Fitting a helical minibinder to DNA-binding protein HU 1

A greasy surface bordered by charges poses two problems at once: a binder must cover the hydrophobic side chains while giving the polar groups either a partner or access to water. This site on DNA-binding protein HU 1, from Aquificota, was such a surface, spread over helices, strands and loops. A 93-residue minibinder faced it with two helices.

Target sequence: MKKSDLLNYLIERFPYLKKKDLHTILNGTFEAMTDALSKGDKVEIRGLGSFKVKVKKSRKARNPKTGVVVEVPEKRVVHFKMGKVLKKKLFSRPV

Starting binder: SERKEERLILKIFRRLFRMAYKGMPRYIKKLKRELKEAKKELKRLLKEGASKAEIEATKARIRYDKRMIRLLKRIRILTKRFIKEIEKEIKRV

Folding the sequences together gives this model.
Amino acid sequence: MKKSDLLNYLIERFPYLKKKDLHTILNGTFEAMTDALSKGDKVEIRGLGSFKVKVKKSRKARNPKTGVVVEVPEKRVVHFKMGKVLKKKLFSRPV
Amino acid sequence: SERKEERLILKIFRRLFRMAYKGMPRYIKKLKRELKEAKKELKRLLKEGASKAEIEATKARIRYDKRMIRLLKRIRILTKRFIKEIEKEIKRV
């Protein structure tokens, strides 16, 4: 239930468009969502699903070969959760 | 019907991409501000003789912001054209 599932739908629906262009457009959409959303905010799009910005906390990690402790900085990640209606449409079709 | 459901899905994607299209100028403007600040910070770090690691990290941020600004400008044009394609498909379905 990820960005790649949205991409696959768009590729199948618009086969006359280049996959690279669809991938680029979808990535740009997710980047714009990251900027527009505050930390912890959620955006729901009716029928499609929800987008939420999660913050991966900074942490310290030790390089096992050198023993040097480095800080892994905080980062923001957009998570997409597909809505039930779209999920049924895309994945739960009878065989 | 399948046609009604397909049209609804297309309208949902149209709304998504319209929202992204409207939001991209603000993101580009934010990146331009970050780039300006990073350039000022680089000048300061060079004058103060900061560590090589800190200087290189700031240079990397500048390169990233420049690349992202150019990319998003191109993506915005593609997104506008794609919205028109979705609108054509909505009419066909």
């Amino acid at each position: 239930m990820k960005k790649s599932d949205l991409l696959n739908y768009l590729i199948e629906r618009f086969p006359y468009l280049k996959k690279k262009d669809l991938h680029t457009i979808l990535n740009g959409t997710f980047e714009a969502m990251t900027d527009a959303l505050s930390k912890g905010d959620k955006v729901e799009i009716r029928g499609l699903g929800s987008f939420k910005v999660k913050v991966k906390k900074s942490r310290k990690a030790r390089n096992p070969k050198t023993g040097v402790v480095v800080e892994v900085p905080e980062k923001r990640v957009v998570h997409f959760k597909m809505g039930k209606v779209l999920k049924k449409k895309l994945f739960s079709r009878p065989v | 019907s399948e046609r009604k459901e397909e049209r609804l899905i297309l309208k949902i994607f149209r709304r998504l991409f319209r929202m992204a299209y409207k939001g991209m100028p603000r993101y580009i403007k934010k990146l331009k501000r970050e780039l300006k600040e990073a350039k000022k910070e680089l000048k300061r770090l060079l004058k103060e003789g900061a560590s090589k690691a800190e200087i290189e990290a700031t240079k990397a941020r500048i390169r990233y912001d420049k690349r992202m600004i150019r990319l998003l400008k191109r993506i915005r044009i593609l997104t506008k054209r794609f919205i028109k394609e979705i609108e054509k498909e909505i009419k066909r379905v």

All structures and outcomes here were computed, not measured. Each step was compared with the incumbent, the best design so far, and only improvements were carried forward. Residues belong to the binder unless marked as the target's.

Upon Ile9→Trp, in the first helix, the complex was predicted to form less readily. Isoleucine had rested against target Tyr9, Leu86 and Lys89. The indole may have been too bulky, but the mutant could not be placed reliably enough to tell.

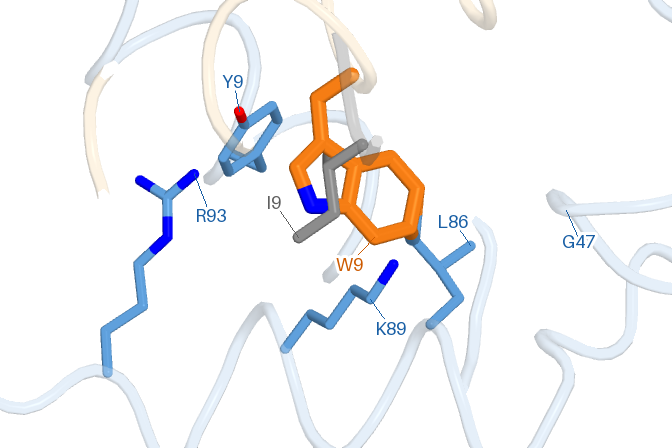
Ile9→Trp near target Tyr9, Leu86 and Lys89, with the old side chain gray, the new one orange and target residues blue. These views use one predicted model apiece and draw its polar contacts as dashes; only those that persist from model to model count as bonds in the text.

According to the model, Ala20→Gly greatly increased binding, giving a new incumbent. Alanine had pressed on target Thr29, whereas glycine only grazed target Thr29 and Ala32. On the second helix, Thr79 reached target Ile25 and Glu85 reached target Phe14 and Tyr16, although Glu6 lost its hydrogen bond to target Tyr9. Removing one methyl group probably let the binder settle closer.

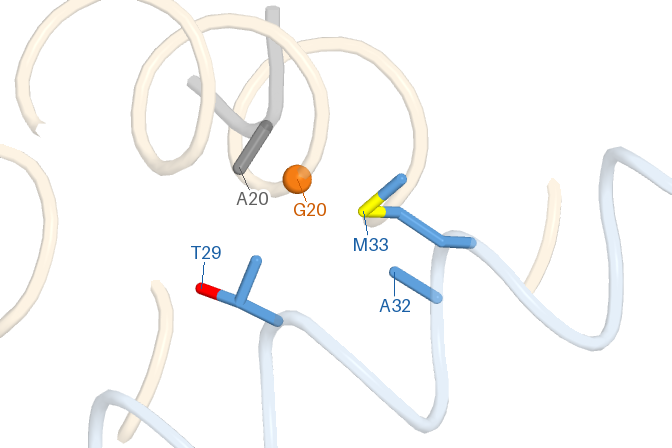
Ala20→Gly near target Thr29, Ala32 and Met33.

With Thr79→Ile in place, the modelled binder underperformed the incumbent. Both side chains touched target Ile25, but neighboring Leu78 lost its hold on that residue, suggesting that the larger isoleucine disturbed a close fit.

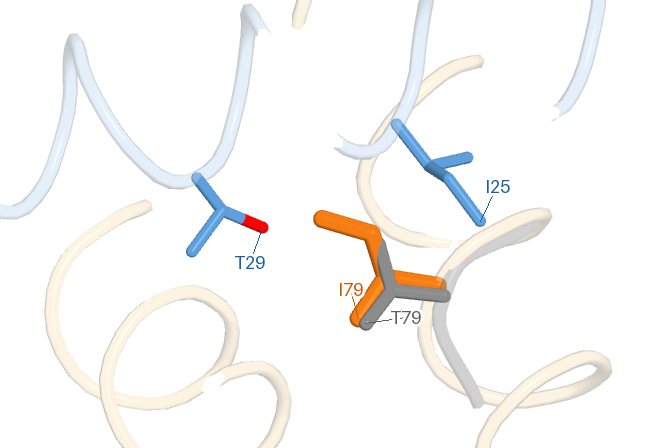
Thr79→Ile beside target Ile25 and Thr29.

The mutant combining Glu6→Thr and Glu89→Tyr was expected to bind far less avidly. Both glutamates, one on each helix, had formed salt bridges with target Arg13. Losing both may have been costly, but the new arrangement was uncertain and neither mutation could be blamed alone.

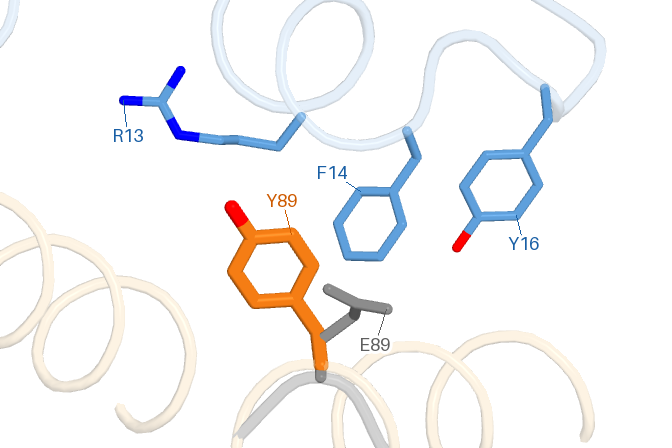
Glu89→Tyr near target Arg13, Phe14 and Tyr16.

Once Ile12→Asp and Ile75→Ala were made, predicted binding tightened, and this variant became the incumbent. Ile12 had lain against target Gly47 and Leu48; aspartate touched target Ile45 and Leu48 and hydrogen-bonded to the target backbone at Gly47. Loops often leave backbone groups free for such a polar partner. Ala75 kept contact with target Thr24 but no longer reached target Gly28. Either mutation, or both, could have supplied the gain.

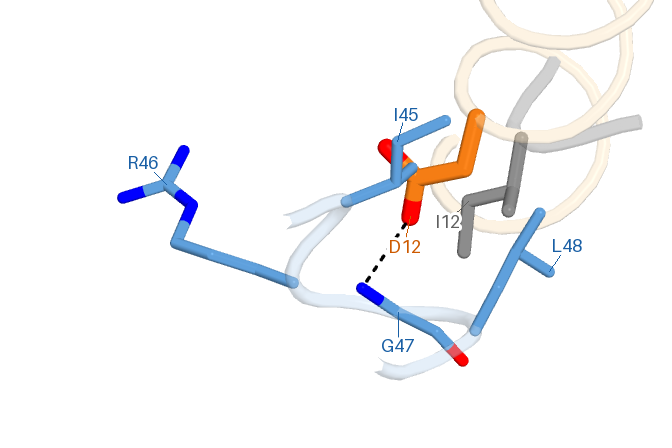
Ile12→Asp beside target Ile45, Arg46, Gly47 and Leu48.

Upon Ile86→Phe, the modelled complex formed less readily. The ring leaned on target Phe14, which isoleucine had only brushed, but Glu85 lost its packing against target Phe14 and Tyr16. The two positions, a helical turn apart, may have competed for room.

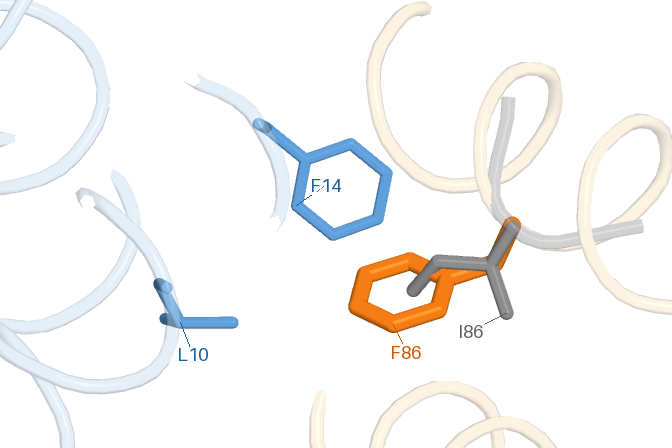
Ile86→Phe near target Leu10 and Phe14.

In the model, Glu89→Asn left binding essentially unaffected. Asparagine traded the salt bridge with target Arg13 for hydrogen bonds to target Arg13 and Tyr16, apparently an even exchange.

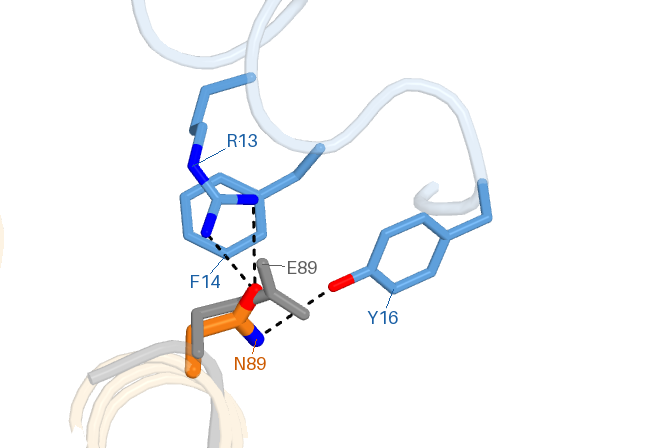
Glu89→Asn near target Arg13, Phe14 and Tyr16.

With Met68→Asn and Leu78→Lys in the second helix, the binder was predicted to match the incumbent. Asn68 largely gave up methionine's contact with target Glu31. Lys78 kept leucine's contacts with target Asp21, Thr24 and Ile25, as its long carbon chain allows, and added a salt bridge to that aspartate.

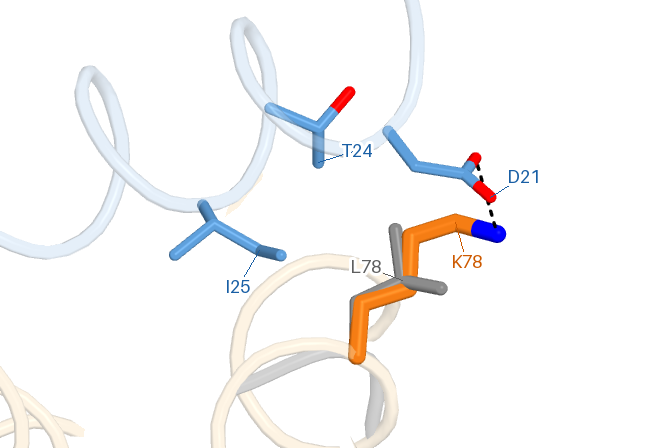
Leu78→Lys beside target Asp21, Thr24 and Ile25.

The Gly23→Pro and Glu89→Arg mutant was expected to bind much as the incumbent did. Proline covered target Ala32 and Ala36, where glycine had only skimmed the former. Arg89 replaced the salt bridge to target Arg13 with a hydrogen bond to its backbone, bringing two positive charges close. Gains and losses may have cancelled.

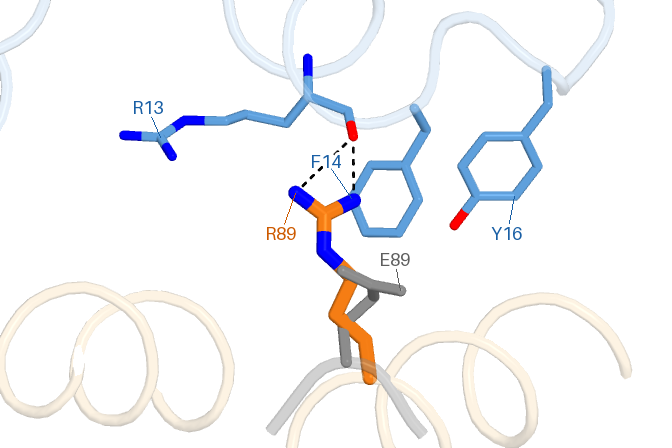
Glu89→Arg near target Arg13, Phe14 and Tyr16.

Once Glu85→Leu was introduced, computed binding stayed about the same. Leucine still met the target loop at Phe14 and Tyr16 and added target Leu17, perhaps making up for the lost hydrogen bond to the tyrosine.

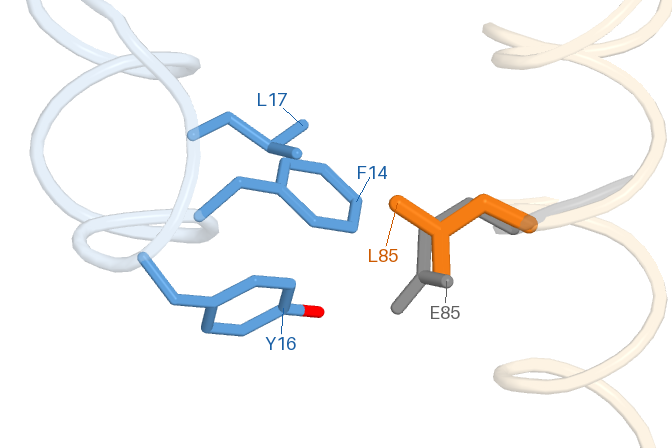
Glu85→Leu beside target Phe14, Tyr16 and Leu17.

Upon Leu16→Tyr, the complex was predicted to form less readily. Leucine had nestled among target Thr29, Ile45, Leu48 and Phe51. Tyrosine kept these and added target Met33, but Asp12 slipped off target Leu48 and Arg26 lost its salt bridge to target Asp35. A large ring with a polar tip probably fitted this greasy pocket poorly.

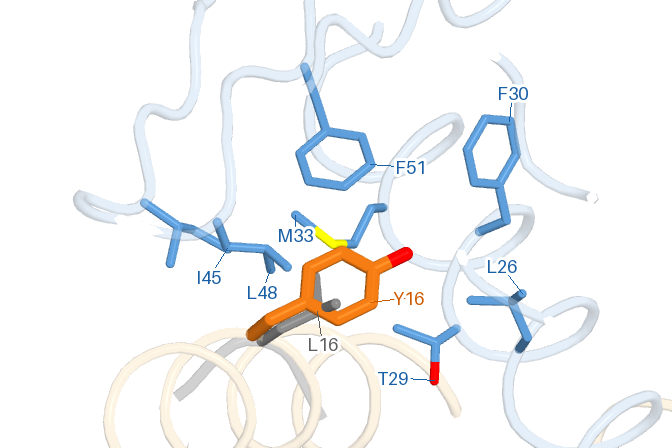
Leu16→Tyr among target Thr29, Met33, Ile45, Leu48 and Phe51.

According to the model, Met24→His made little difference to binding. Methionine had lain over target Gly28, while histidine only brushed target Gly28, Thr29 and Ala32, and Thr79 let go of target Ile25. Close packing here seemed dispensable.

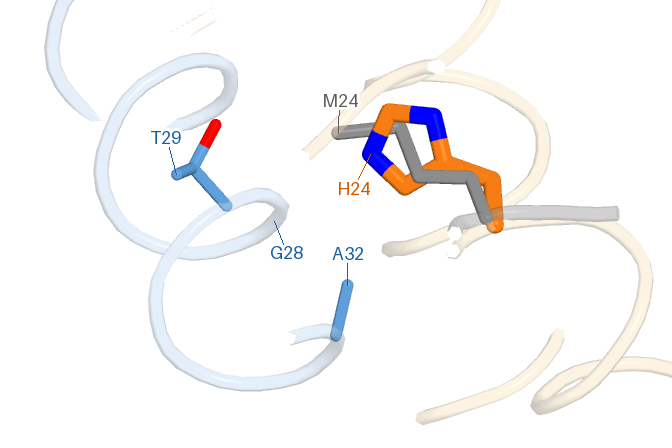
Met24→His near target Gly28, Thr29 and Ala32.

With Asp12→Ile and Tyr27→Gln in place, the binder fell behind the incumbent in predicted affinity. Isoleucine touched target Gly47 and Leu48 but lacked the backbone hydrogen bond. Gln27 exchanged tyrosine's packing on target Glu31 and Asp35 for a hydrogen bond to that glutamate and contact with target Ala32. This fitted a role for Asp12 without isolating it.

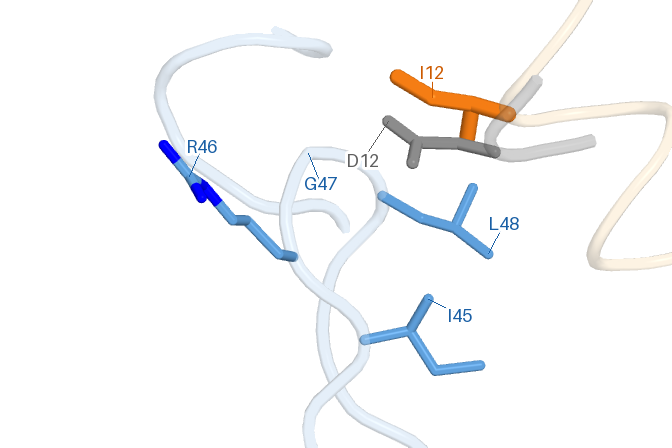
Asp12→Ile beside target Ile45, Arg46, Gly47 and Leu48.

The Arg92→Met mutant was expected to bind about as well as the incumbent. It removed a positive charge near target Arg13, and methionine found no lasting partner. Any repulsion at this end of the helix was presumably mild.

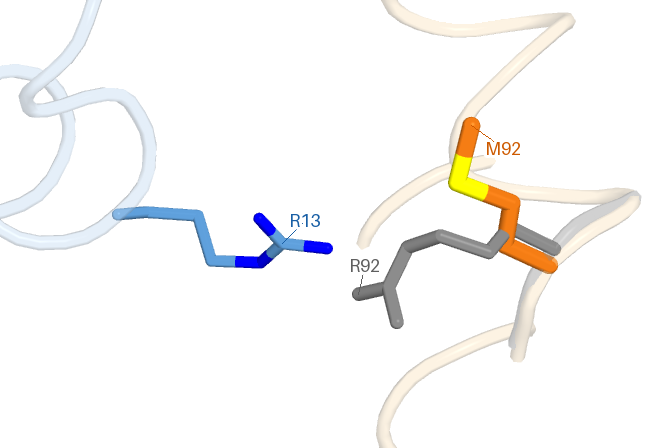
Arg92→Met near target Arg13.

Once Asp12→Leu and Phe13→Met were made, the modelled binder held the target more loosely. Leucine sat against target Gly47 and Leu48 without aspartate's hydrogen bond. Met13 retained target Leu6, Tyr9 and Leu10 but swapped target Leu48 for Leu86. The missing bond, the missing rigid ring or both could have been responsible.

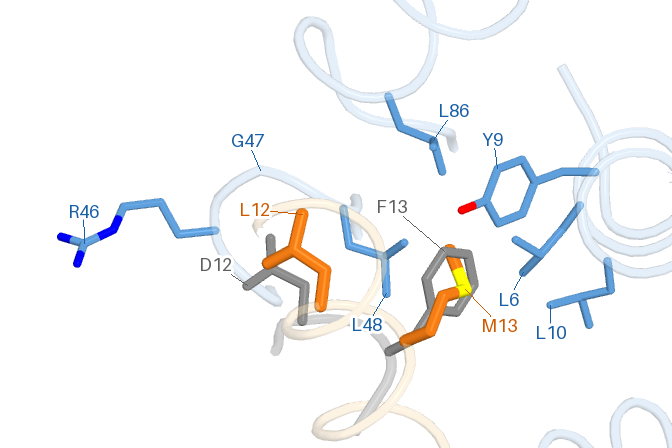
Asp12→Leu and Phe13→Met among target Leu6, Tyr9, Leu10, Gly47, Leu48 and Leu86.

Upon Leu46→Ile and Met68→Lys, the complex was predicted to form about as readily. Position 46 had no persistent target contact either way. Lys68 touched target Glu31, as methionine had, and added a salt bridge, which may have been worth little because water competes for both charges.

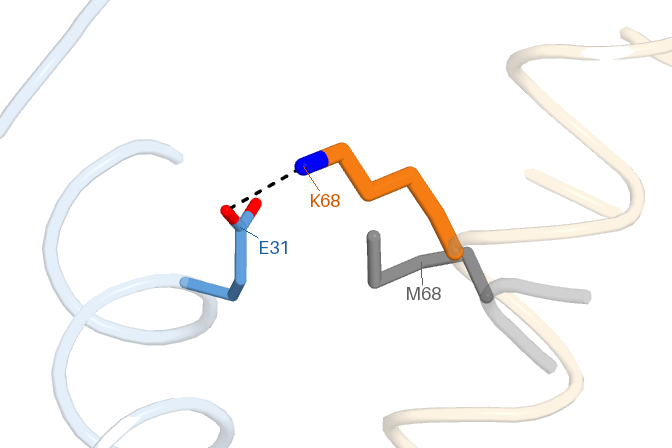
Met68→Lys beside target Glu31.

In the model, Glu89→Asp left binding roughly unchanged. The shorter acid preserved the salt bridge to target Arg13, and there was no evident net cost when Glu85 lost its contact with target Phe14 and its hydrogen bond to target Tyr16.

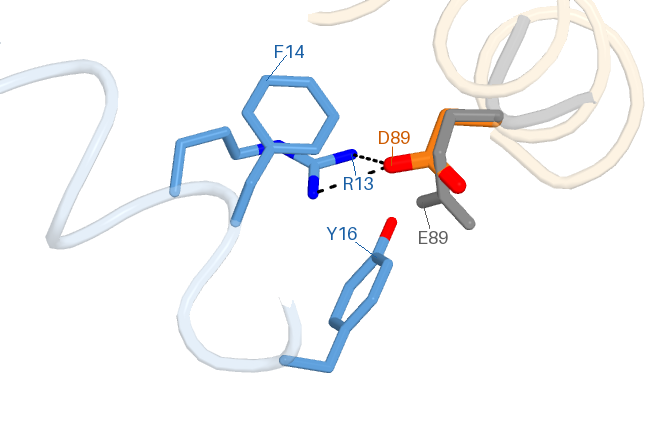
Glu89→Asp near target Arg13, Phe14 and Tyr16.

With Ile9→Thr in place, the binder was predicted to equal the incumbent. Threonine kept isoleucine's contacts with target Tyr9 and Lys89, lost target Val85 and hydrogen-bonded to the lysine. A compact branched side chain seemed sufficient, polar or not.

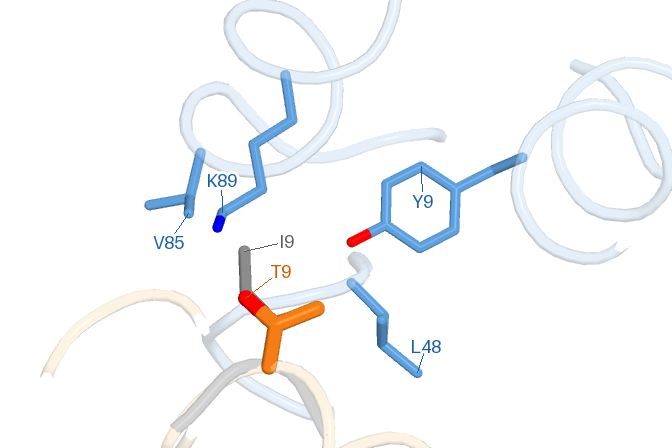
Ile9→Thr near target Tyr9, Val85 and Lys89.

The best design overall carried Ile12→Asp, Ala20→Gly and Ile75→Ala. It ranked far above the start, with a confidently predicted interface.

Final binder: SERKEERLILKDFRRLFRMGYKGMPRYIKKLKRELKEAKKELKRLLKEGASKAEIEATKARIRYDKRMIRLLKRARILTKRFIKEIEKEIKRV

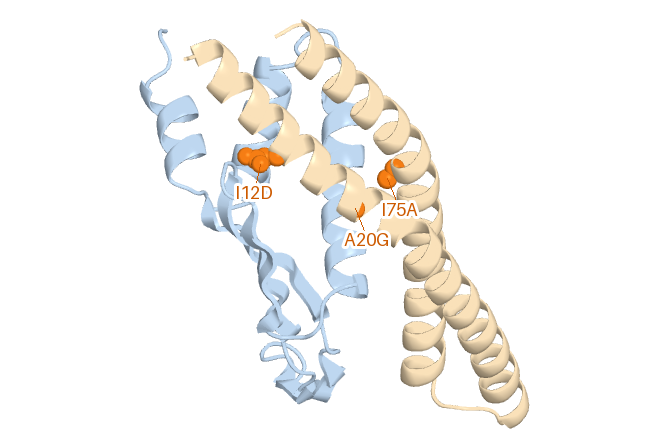
The whole final complex, with the target pale blue, the binder pale orange and side chains that differ from the start as orange spheres.

The predictions favored a hydrophobic core without extra bulk. Phe13, Phe17 and Phe82 covered the target helices around Leu10 and Ile25, while Leu16 fitted between target Thr29 and the neighboring strands. The clearest gain came from glycine at position 20, facing that threonine. Aspartate at 12, bonded to the backbone of target Gly47, and alanine at 75 were favored as a pair. Larger side chains at 9, 16, 79 and 86 were the ones to avoid, even where they made new contacts.

The rim was more forgiving: position 89 accepted acidic, neutral and basic residues while Glu6 remained, and variants with extra salt bridges brought no predicted gain. For this target, the predictions favored keeping an acid near its Arg13, offering its loop backbone a polar partner, and leaving room for the helices to lie close.